# Fitting a nanobody to the charged helices of bS20

How do you grip a surface crowded with positive charge? The target here is bS20, a small ribosomal subunit protein from Oscillospiraceae. Its helices present long, flexible lysines and arginines interspersed with hydrophobic residues, so a binder has to accommodate charge and oily surface side by side. All structures and binding changes below are computed predictions, with nothing measured in the lab.

Target sequence: MAAAKNAGPKKRPTPEKRDKTNKIRAARNKATKSALKTAIKKAYVGGTDRVAVIRYAIKRVDQACAKGILHKNNAARKKSQLMKLLNKAS

Starting nanobody: QVQLVESGGGLVQPGGSLRLSCAASGSIASLLVVGWYRQAPGEQRESVASMLDDGRTRYADSVKGRFTISRDNAKNTVALQMNSLKPEDTAVYYCHAFDWDDDYSEDYWGQGTQVTVSS

Modelled complex:
């Protein structure tokens, strides 16, 4: 039998380091999600230049997904709703 | 999962009033957006009124001053008070909700209620 399958790259940090990294990432993710929620609210209620606000919110969803902050399916649902708003505002 | 059921539609004369109600099967207090849309025959569905979870509202220009959206979180209902109705307000009115959280979002629609404004 060859070596165990987990003999590949060893990128598993210690529990203490992982816990600290997770707390930092969680704080950044929360701030990003809060900013995204604010952008979505502006897209719904919007005043001036609603198209630009909606396009910005779509960009923020794509960026959050690319960074792993939003799961792919969650991002797709949020983006789908924003696209409906964009079509109606255009 | 949230289910929305509209009621209160009907036939009314120009200048009249109607109150639409939307009953939700779940709590509406946590929903990011609730609102009303309408669709006239041969037209696209358009936003009539929206309300955020913090109470801020938006109205279509064509209904400002005549329509008022409200919510009752204890009864899980959303209402649209429609005053000074005009023939151009004739449409199917849909209740709408947008459920948002960190890990999930979902868009909910009722089946619609007919409003007809005719003499």
């Amino acid at each position: 039998m060859a070596a165990a399958k987990n003999a590949g790259p060893k990128k598993r940090p210690t529990p203490e380091k992982r816990d600290k990294t997770n707390k930092i990432r969680a704080a950044r993710n929360k701030a990003t999600k809060s900013a995204l929620k604010t952008a979505i609210k502006k897209a719904y209620v919007g005043g001036t230049d609603r198209v630009a606000v909606i396009r910005y919110a779509i960009k923020r969803v794509d960026q959050a997904c690319a960074k792993g902050i939003l799961h792919k399916n969650n991002a797709a649902r949020k983006k789908s709703q924003l696209m409906k708003l964009l079509n109606k505002a255009s | 999962q949230v289910q929305l059921v509209e009621s209160g539609g009907g036939l009314v004369q120009p200048g009249g009033s109607l109150r639409l109600s939307c009953a939700a099967s779940g709590s509406i207090a946590s929903l990011l957006v609730v609102g009303w849309y309408r669709q006239a025959p041969g037209e696209q569905r358009e936003s009539v009124a929206s309300m955020l979870d913090d109470g801020r509202t938006r109205y279509a220009d064509s209904v400002k001053g005549r329509f008022t959206i409200s919510r009752d979180n204890a009864k899980n209902t959303v209402a649209l008070q429609m005053n000074s109705l005009k023939p151009e307000d004739t449409a199917v009115y849909y209740c709408h909700a947008f459920d948002w959280d960190d890990d999930y979002s979902e868009d909910y629609w009722g089946q619609g209620t007919q409003v007809t404004v005719s003499s």

Numbering runs sequentially along each chain, without an antibody scheme. Every edit is in the binder, and each variant is built on and compared with the baseline, the best design so far.

## 1. p.Asp53Tyr and p.Tyr104Phe

Together, p.Asp53Tyr and p.Tyr104Phe are expected to lower affinity for the target. Asp53 in CDR2 forms salt bridges with target Lys37 and Lys41, while Tyr104 in CDR3 only grazes the target. The variant cannot be placed reliably. Losing the charge pairing is a plausible cause, though Asp53 is never edited alone. The baseline stays.

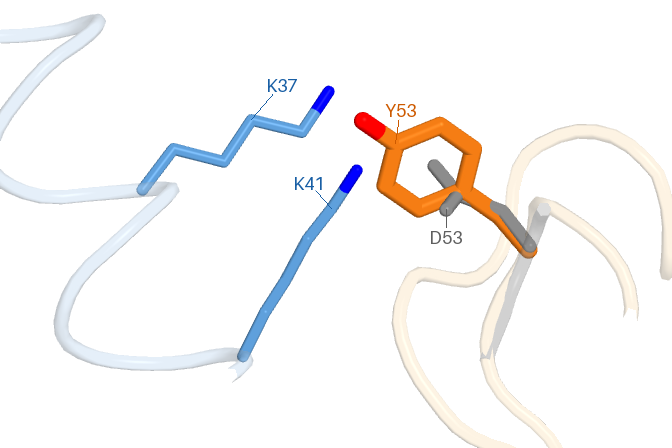
The p.Asp53Tyr edit, overlaid on the earlier pose beside target Lys37 and Lys41, with the old side chain gray, the new one orange and target residues blue. Here and below, any dashes link polar atoms that lie close in one sampled model; the text follows the consensus of the predictions, so the two can differ.

## 2. p.Glu106Asp

The p.Glu106Asp variant is predicted to bind about as strongly as the baseline. Glu106 in CDR3 reaches target Arg77 for a salt bridge, whereas the shorter aspartate finds no lasting partner. Binder Asp103 gains a backbone hydrogen bond to target Asn74, which may compensate. The edit is not kept.

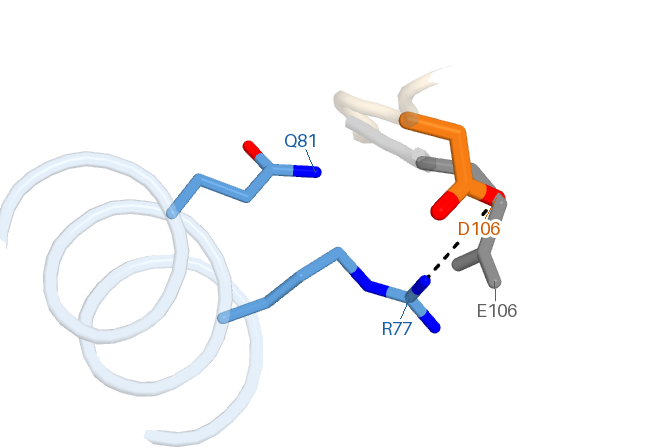
The p.Glu106Asp edit with target Arg77 and Gln81.

## 3. p.Phe98Leu and p.Tyr104Phe

With p.Phe98Leu and p.Tyr104Phe, predicted binding improves. In CDR3, Phe98 lies against target Tyr44 and Gln81, and leucine keeps just the Tyr44 contact. Phe104 makes a backbone hydrogen bond to target Lys78, and binder Trp100 now reaches target Leu82. A smaller residue at 98 may let the loop settle better. Both edits enter the baseline.

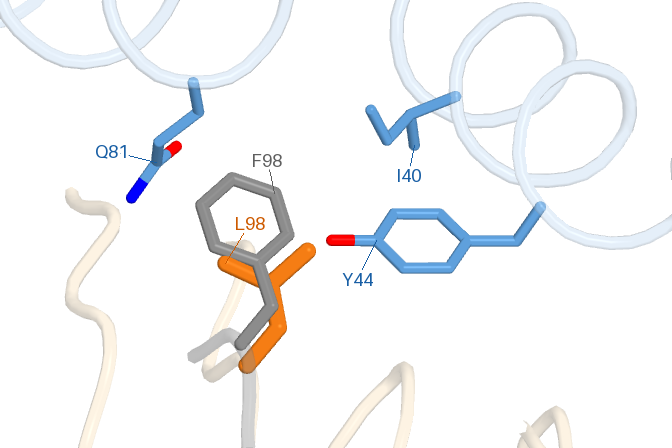
The p.Phe98Leu edit with target Ile40, Tyr44 and Gln81.

## 4. p.Phe104Tyr

For p.Phe104Tyr, the predicted call is little change in binding. The backbone hydrogen bond to target Lys78 survives with either ring, although binder Trp100 loses touch with target Leu82. Since restoring tyrosine costs so little, Leu98 probably accounts for the previous gain. The baseline keeps Phe104.

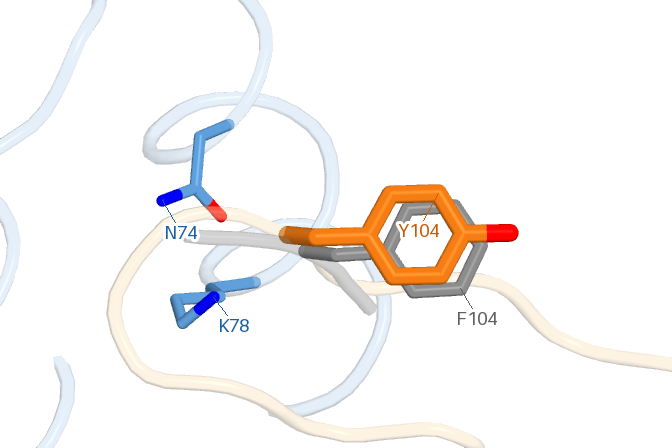
The p.Phe104Tyr edit with target Asn74 and Lys78.

## 5. p.Asp102Glu

The p.Asp102Glu edit brings a predicted loss of affinity. Asp102 in CDR3 forms a salt bridge with target Lys30, rests on Lys33 and makes a backbone hydrogen bond to Asn74. Glutamate retains only the Lys33 contact, and the binder's Trp100 and Phe104 lose their links to target Leu82 and Lys78. The extra carbon seems to unsettle this version of the loop, and Asp102 stays.

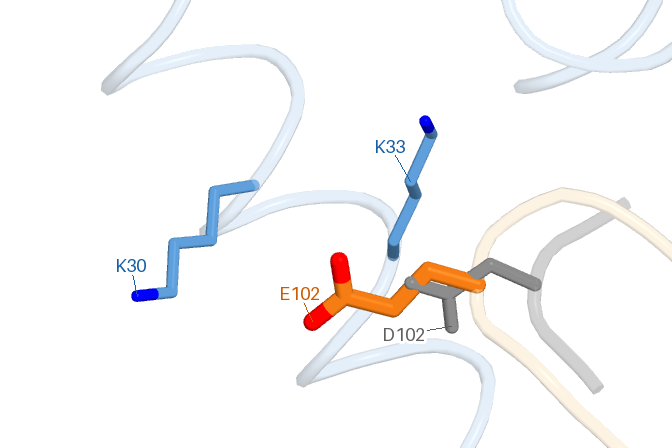
The p.Asp102Glu edit with target Lys30 and Lys33.

## 6. p.Val33Glu, p.Arg58Phe and p.Asp103Leu

Combining p.Val33Glu, p.Arg58Phe and p.Asp103Leu leaves the modelled hold on the target far looser. In the baseline, Val33 in CDR1 touches target Tyr44, Arg58 in CDR2 lies along target Val45, and Asp103 in CDR3 pairs with target Lys33. The variant has no dependable placement. Putting charge against Tyr44 or losing the salt bridge could each hurt, but the effects cannot be separated. All three are discarded.

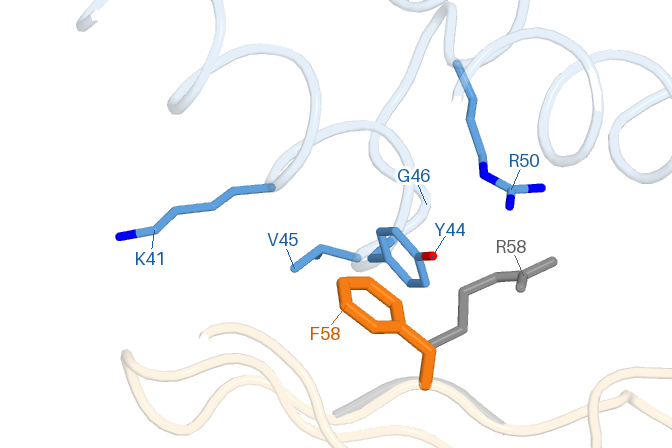
The p.Arg58Phe edit, overlaid on the earlier pose, with target Lys41, Tyr44, Val45, Gly46 and Arg50.

## 7. p.Arg56Gly

The p.Arg56Gly edit is expected to reduce affinity. Arg56 in CDR2 only brushes target Lys41 and Val45, and glycine makes no persistent contact. Other contacts shuffle: binder Tyr37 gains a hydrogen bond to target Arg50, while binder Arg45 approaches the like-charged target Lys88. These changes do not clearly explain the loss, though glycine may loosen the loop. Arg56 stays.

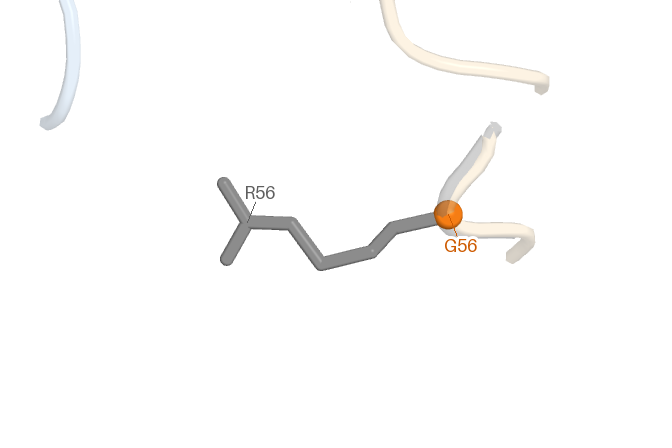
The p.Arg56Gly edit, with the old binder overlaid on the new pose and no target residue close enough to draw.

## 8. p.Leu32Met, p.Asp102Glu and p.Phe104Tyr

The variant carrying p.Leu32Met, p.Asp102Glu and p.Phe104Tyr is predicted to bind more strongly than the baseline. Met32 in CDR1 lies against target Lys37 and Lys41, as leucine does. Glu102 gives up the salt bridge to target Lys30 but keeps the Lys33 and Asn74 contacts, and Tyr104 preserves the bond to target Lys78. In the framework, Glu43 gains a salt bridge with target Lys88, and Gln44 meets target Asn87.

Neither CDR3 edit helps alone, which hints at methionine or the combination, but Met32 is never isolated. All three carry forward.

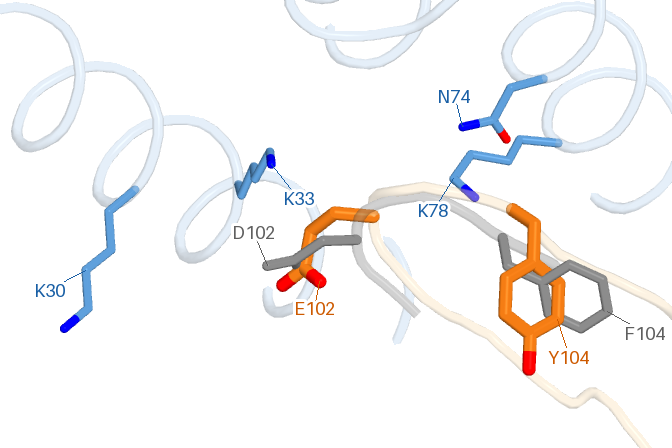
The p.Asp102Glu and p.Phe104Tyr edits with target Lys30, Lys33, Asn74 and Lys78.

## 9. p.Leu98Ile and p.Ser105Phe

With p.Leu98Ile and p.Ser105Phe, predicted binding weakens sharply. Leu98 contacts target Tyr44 and Gln81. Ser105, also in CDR3, nestles against target Lys78 and hydrogen bonds to Gln81 and, through the backbone, Arg77. No trustworthy pose emerges. Phenylalanine may crowd this polar spot, and isoleucine's branching may also fit poorly. Neither is kept.

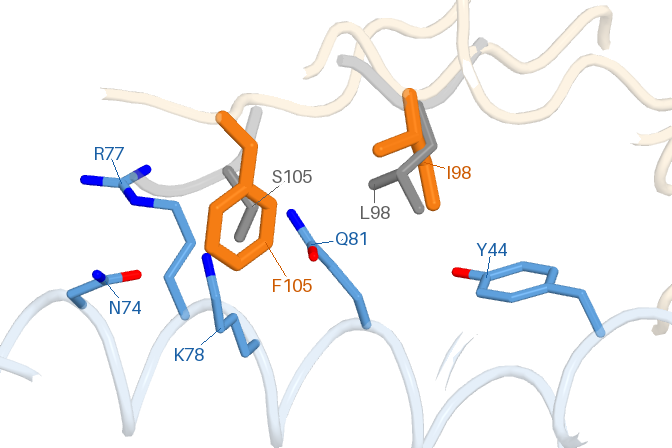
The p.Ser105Phe and p.Leu98Ile edits, overlaid on the earlier pose, with target Tyr44, Asn74, Arg77, Lys78 and Gln81.

## 10. p.Ser50Lys

For p.Ser50Lys, the prediction is enhanced binding. Ser50 in CDR2 hardly reaches target Tyr44 and Val45, but lysine is long enough to hydrogen bond to the Tyr44 backbone. Binder Arg58 adds a hydrogen bond to the target's Val45 backbone, and binder Arg45 makes a backbone hydrogen bond with target Lys88. The framework contacts of Glu43 and Gln44 disappear.

Carbonyls near the end of a helix often lack partners, which may explain why lysine suits this spot despite the positive target Arg50 nearby. Lys50 joins the baseline.

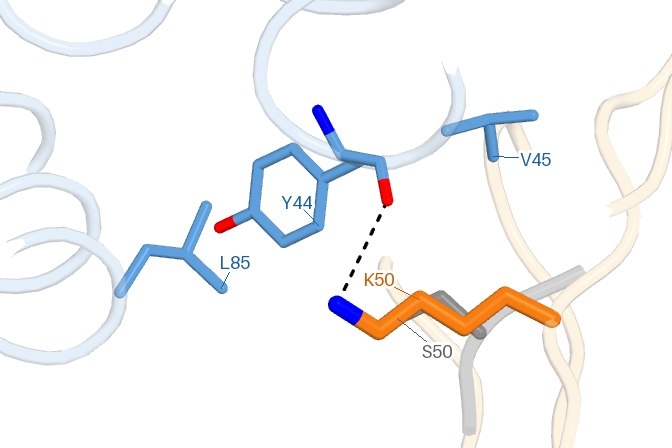
The p.Ser50Lys edit with target Tyr44, Val45 and Leu85.

## 11. p.Leu98Asp

The p.Leu98Asp edit brings a large predicted loss of affinity. Leucine offers a hydrocarbon surface to target Tyr44, and with aspartate the complex cannot be modelled with confidence. A carboxylate here probably has to shed water without gaining a charged partner. Leu98 stays.

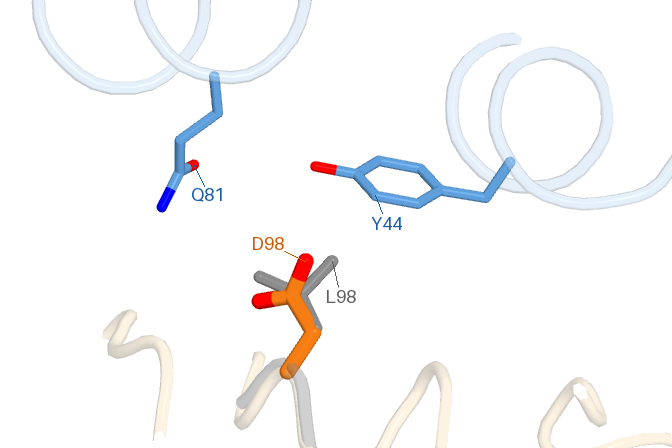
The p.Leu98Asp edit, overlaid on the earlier pose, with target Tyr44 and Gln81.

## 12. p.Arg58Tyr, p.Leu98Glu and p.Asp107Ser

Together, p.Arg58Tyr, p.Leu98Glu and p.Asp107Ser leave the predicted grip much looser. Baseline Arg58 hydrogen bonds to the backbone of target Val45 and Gly47, Leu98 meets target Tyr44, and Asp107 in CDR3 hydrogen bonds to target Gln81. The variant's position is uncertain. Another acid at 98 is a likely contributor, though the other edits may matter too. The baseline is unchanged.

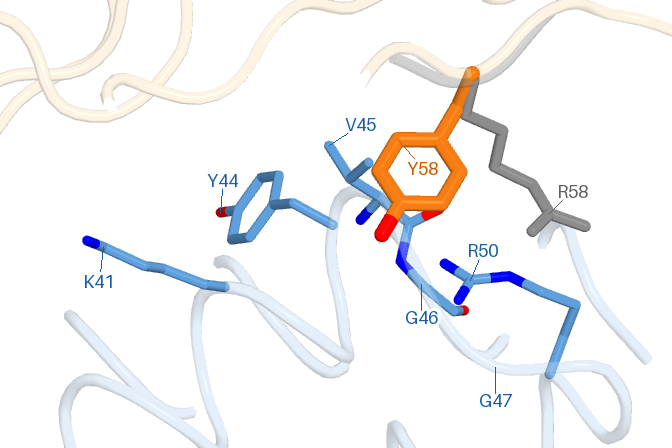
The p.Arg58Tyr edit, overlaid on the earlier pose, with target Lys41, Tyr44, Val45, Gly46, Gly47 and Arg50.

## 13. p.Glu102Asp

The p.Glu102Asp edit is expected to leave affinity essentially intact. Both acids rest on target Lys33 and make the backbone hydrogen bond to Asn74. Aspartate adds a salt bridge with Lys33, to no evident benefit. Its advantage in variant 5 therefore seems to depend on the surrounding sequence. Glu102 remains.

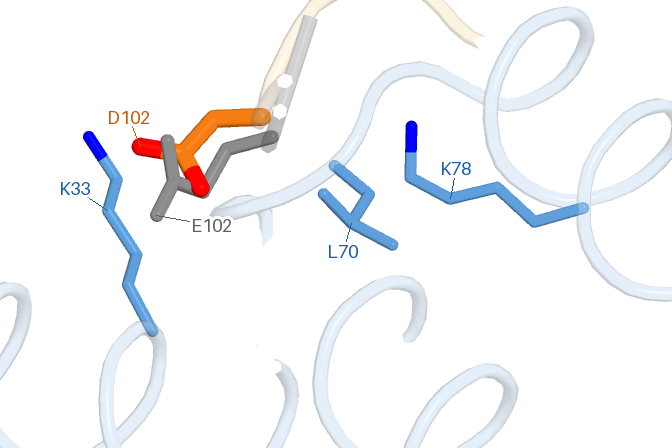
The p.Glu102Asp edit with target Lys33, Leu70 and Lys78.

## 14. p.Thr57Val and p.Asp103Asn

The variant with p.Thr57Val and p.Asp103Asn is predicted to bind about as well as the baseline. Before and after, position 57 in CDR2 only skims target Val45, and position 103 skims target Asn74 and Lys78. Asp103 has no salt bridge in this baseline, so its charge is probably dispensable. Neither edit is adopted.

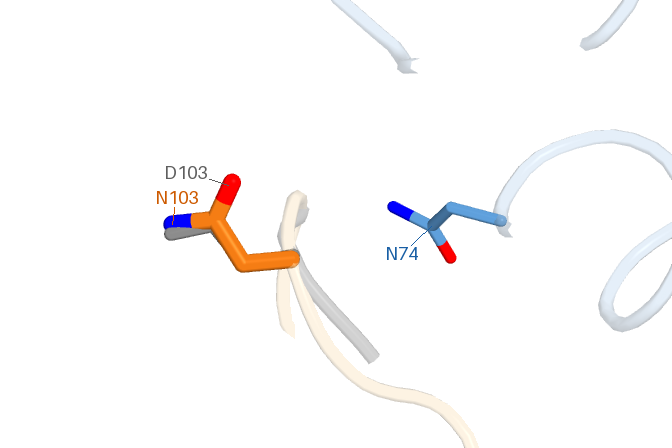
The p.Asp103Asn edit with target Asn74.

## 15. p.Trp100Glu

With p.Trp100Glu, modelled binding weakens greatly. Trp100 in CDR3 spans target Leu36, Lys37, Ile40 and Lys78. Glutamate keeps the Ile40 contact and forms a salt bridge with Lys78, but binder Lys50, Tyr104 and Ser105 each lose a hydrogen bond. One charge pair apparently cannot replace a broad ring seated between helices. Trp100 stays.

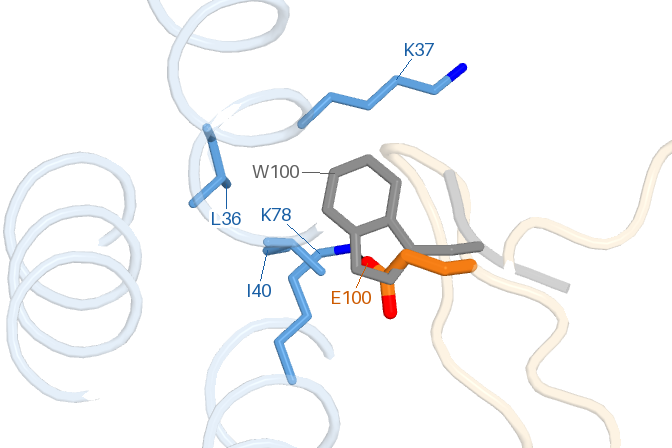
The p.Trp100Glu edit with target Leu36, Lys37, Ile40 and Lys78.

## 16. p.Leu98Tyr, p.Glu102Asp and p.Ser105Asp

For p.Leu98Tyr, p.Glu102Asp and p.Ser105Asp, the predicted call is greatly reduced binding. The edits alter Leu98 against target Tyr44, Glu102 against Lys33, and Ser105 against Arg77, Lys78 and Gln81. No convincing arrangement results. Because p.Glu102Asp alone is neutral, suspicion falls on bulk at 98, charge at 105, or both. The baseline stands.

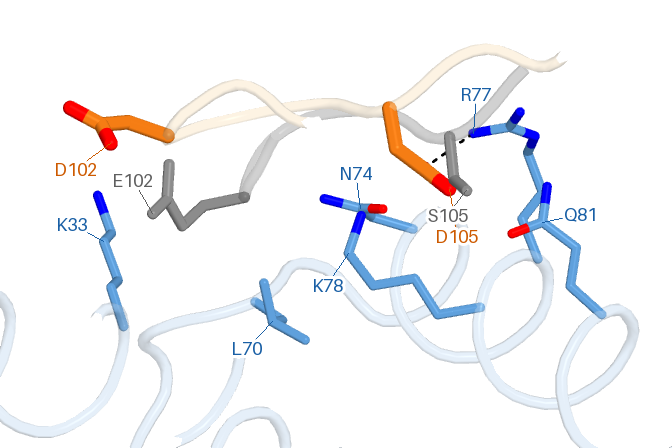
The p.Ser105Asp and p.Glu102Asp edits, overlaid on the earlier pose, with target Lys33, Leu70, Asn74, Arg77, Lys78 and Gln81.

## 17. p.Glu102Phe

The p.Glu102Phe edit brings a predicted gain in affinity. Phenylalanine keeps glutamate's contact with target Lys33 and its backbone hydrogen bond to Asn74, and it also reaches Leu36 and Leu70. The two leucines and the lysine's hydrocarbon stem appear to form an oily patch that the acid leaves underused. Phe102 is kept.

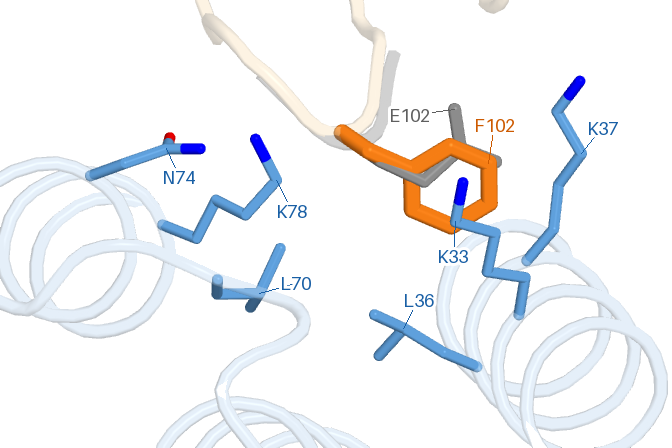
The p.Glu102Phe edit with target Lys33, Leu36, Lys37, Leu70, Asn74 and Lys78.

## What this target wants

Variant 17 is the best design overall, with a confidently modelled interface and far better predicted binding than the start. Its net edits are p.Leu32Met, p.Ser50Lys, p.Phe98Leu and p.Asp102Phe.

Final nanobody: QVQLVESGGGLVQPGGSLRLSCAASGSIASLMVVGWYRQAPGEQRESVAKMLDDGRTRYADSVKGRFTISRDNAKNTVALQMNSLKPEDTAVYYCHALDWDFDYSEDYWGQGTQVTVSS

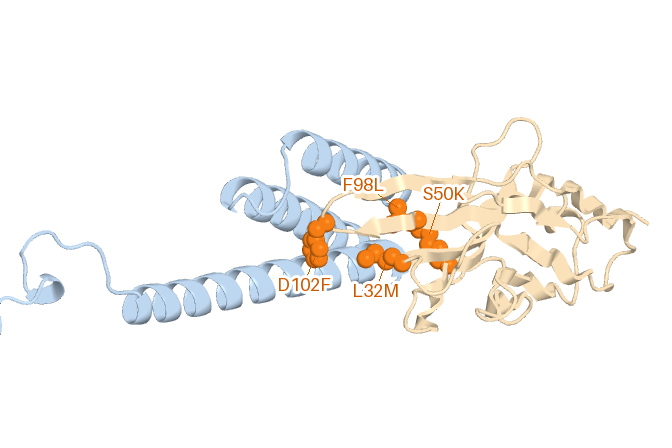
The final complex, with the target pale blue, the binder pale orange and side chains that differ from the start as orange spheres.

The predictions favor a hydrophobic center in CDR3: leucine at 98 against target Tyr44, tryptophan at 100 across Leu36, Ile40 and the neighboring lysines, and phenylalanine at 102 reaching Leu36 and Leu70. Binder Met32, Val33 and Leu52 extend that surface along the same helix as Tyr44.

Around it, they favor well-placed hydrogen bonds. The binder's long, basic Lys50 and Arg58 engage the target backbone from Tyr44 to Gly47, while its small Ser105 fits beside target Arg77, Lys78 and Gln81. Binder Asp53 and Ser105 look worth keeping, though both are only changed alongside other edits. Positions 57, 103, 104 and 106 tolerate conservative swaps.

The predictions argue against acids at 98 or 100 and glycine at 56. Despite the target's positive charge, they favor covering its hydrophobic patches and satisfying its backbone over simply adding negative charge.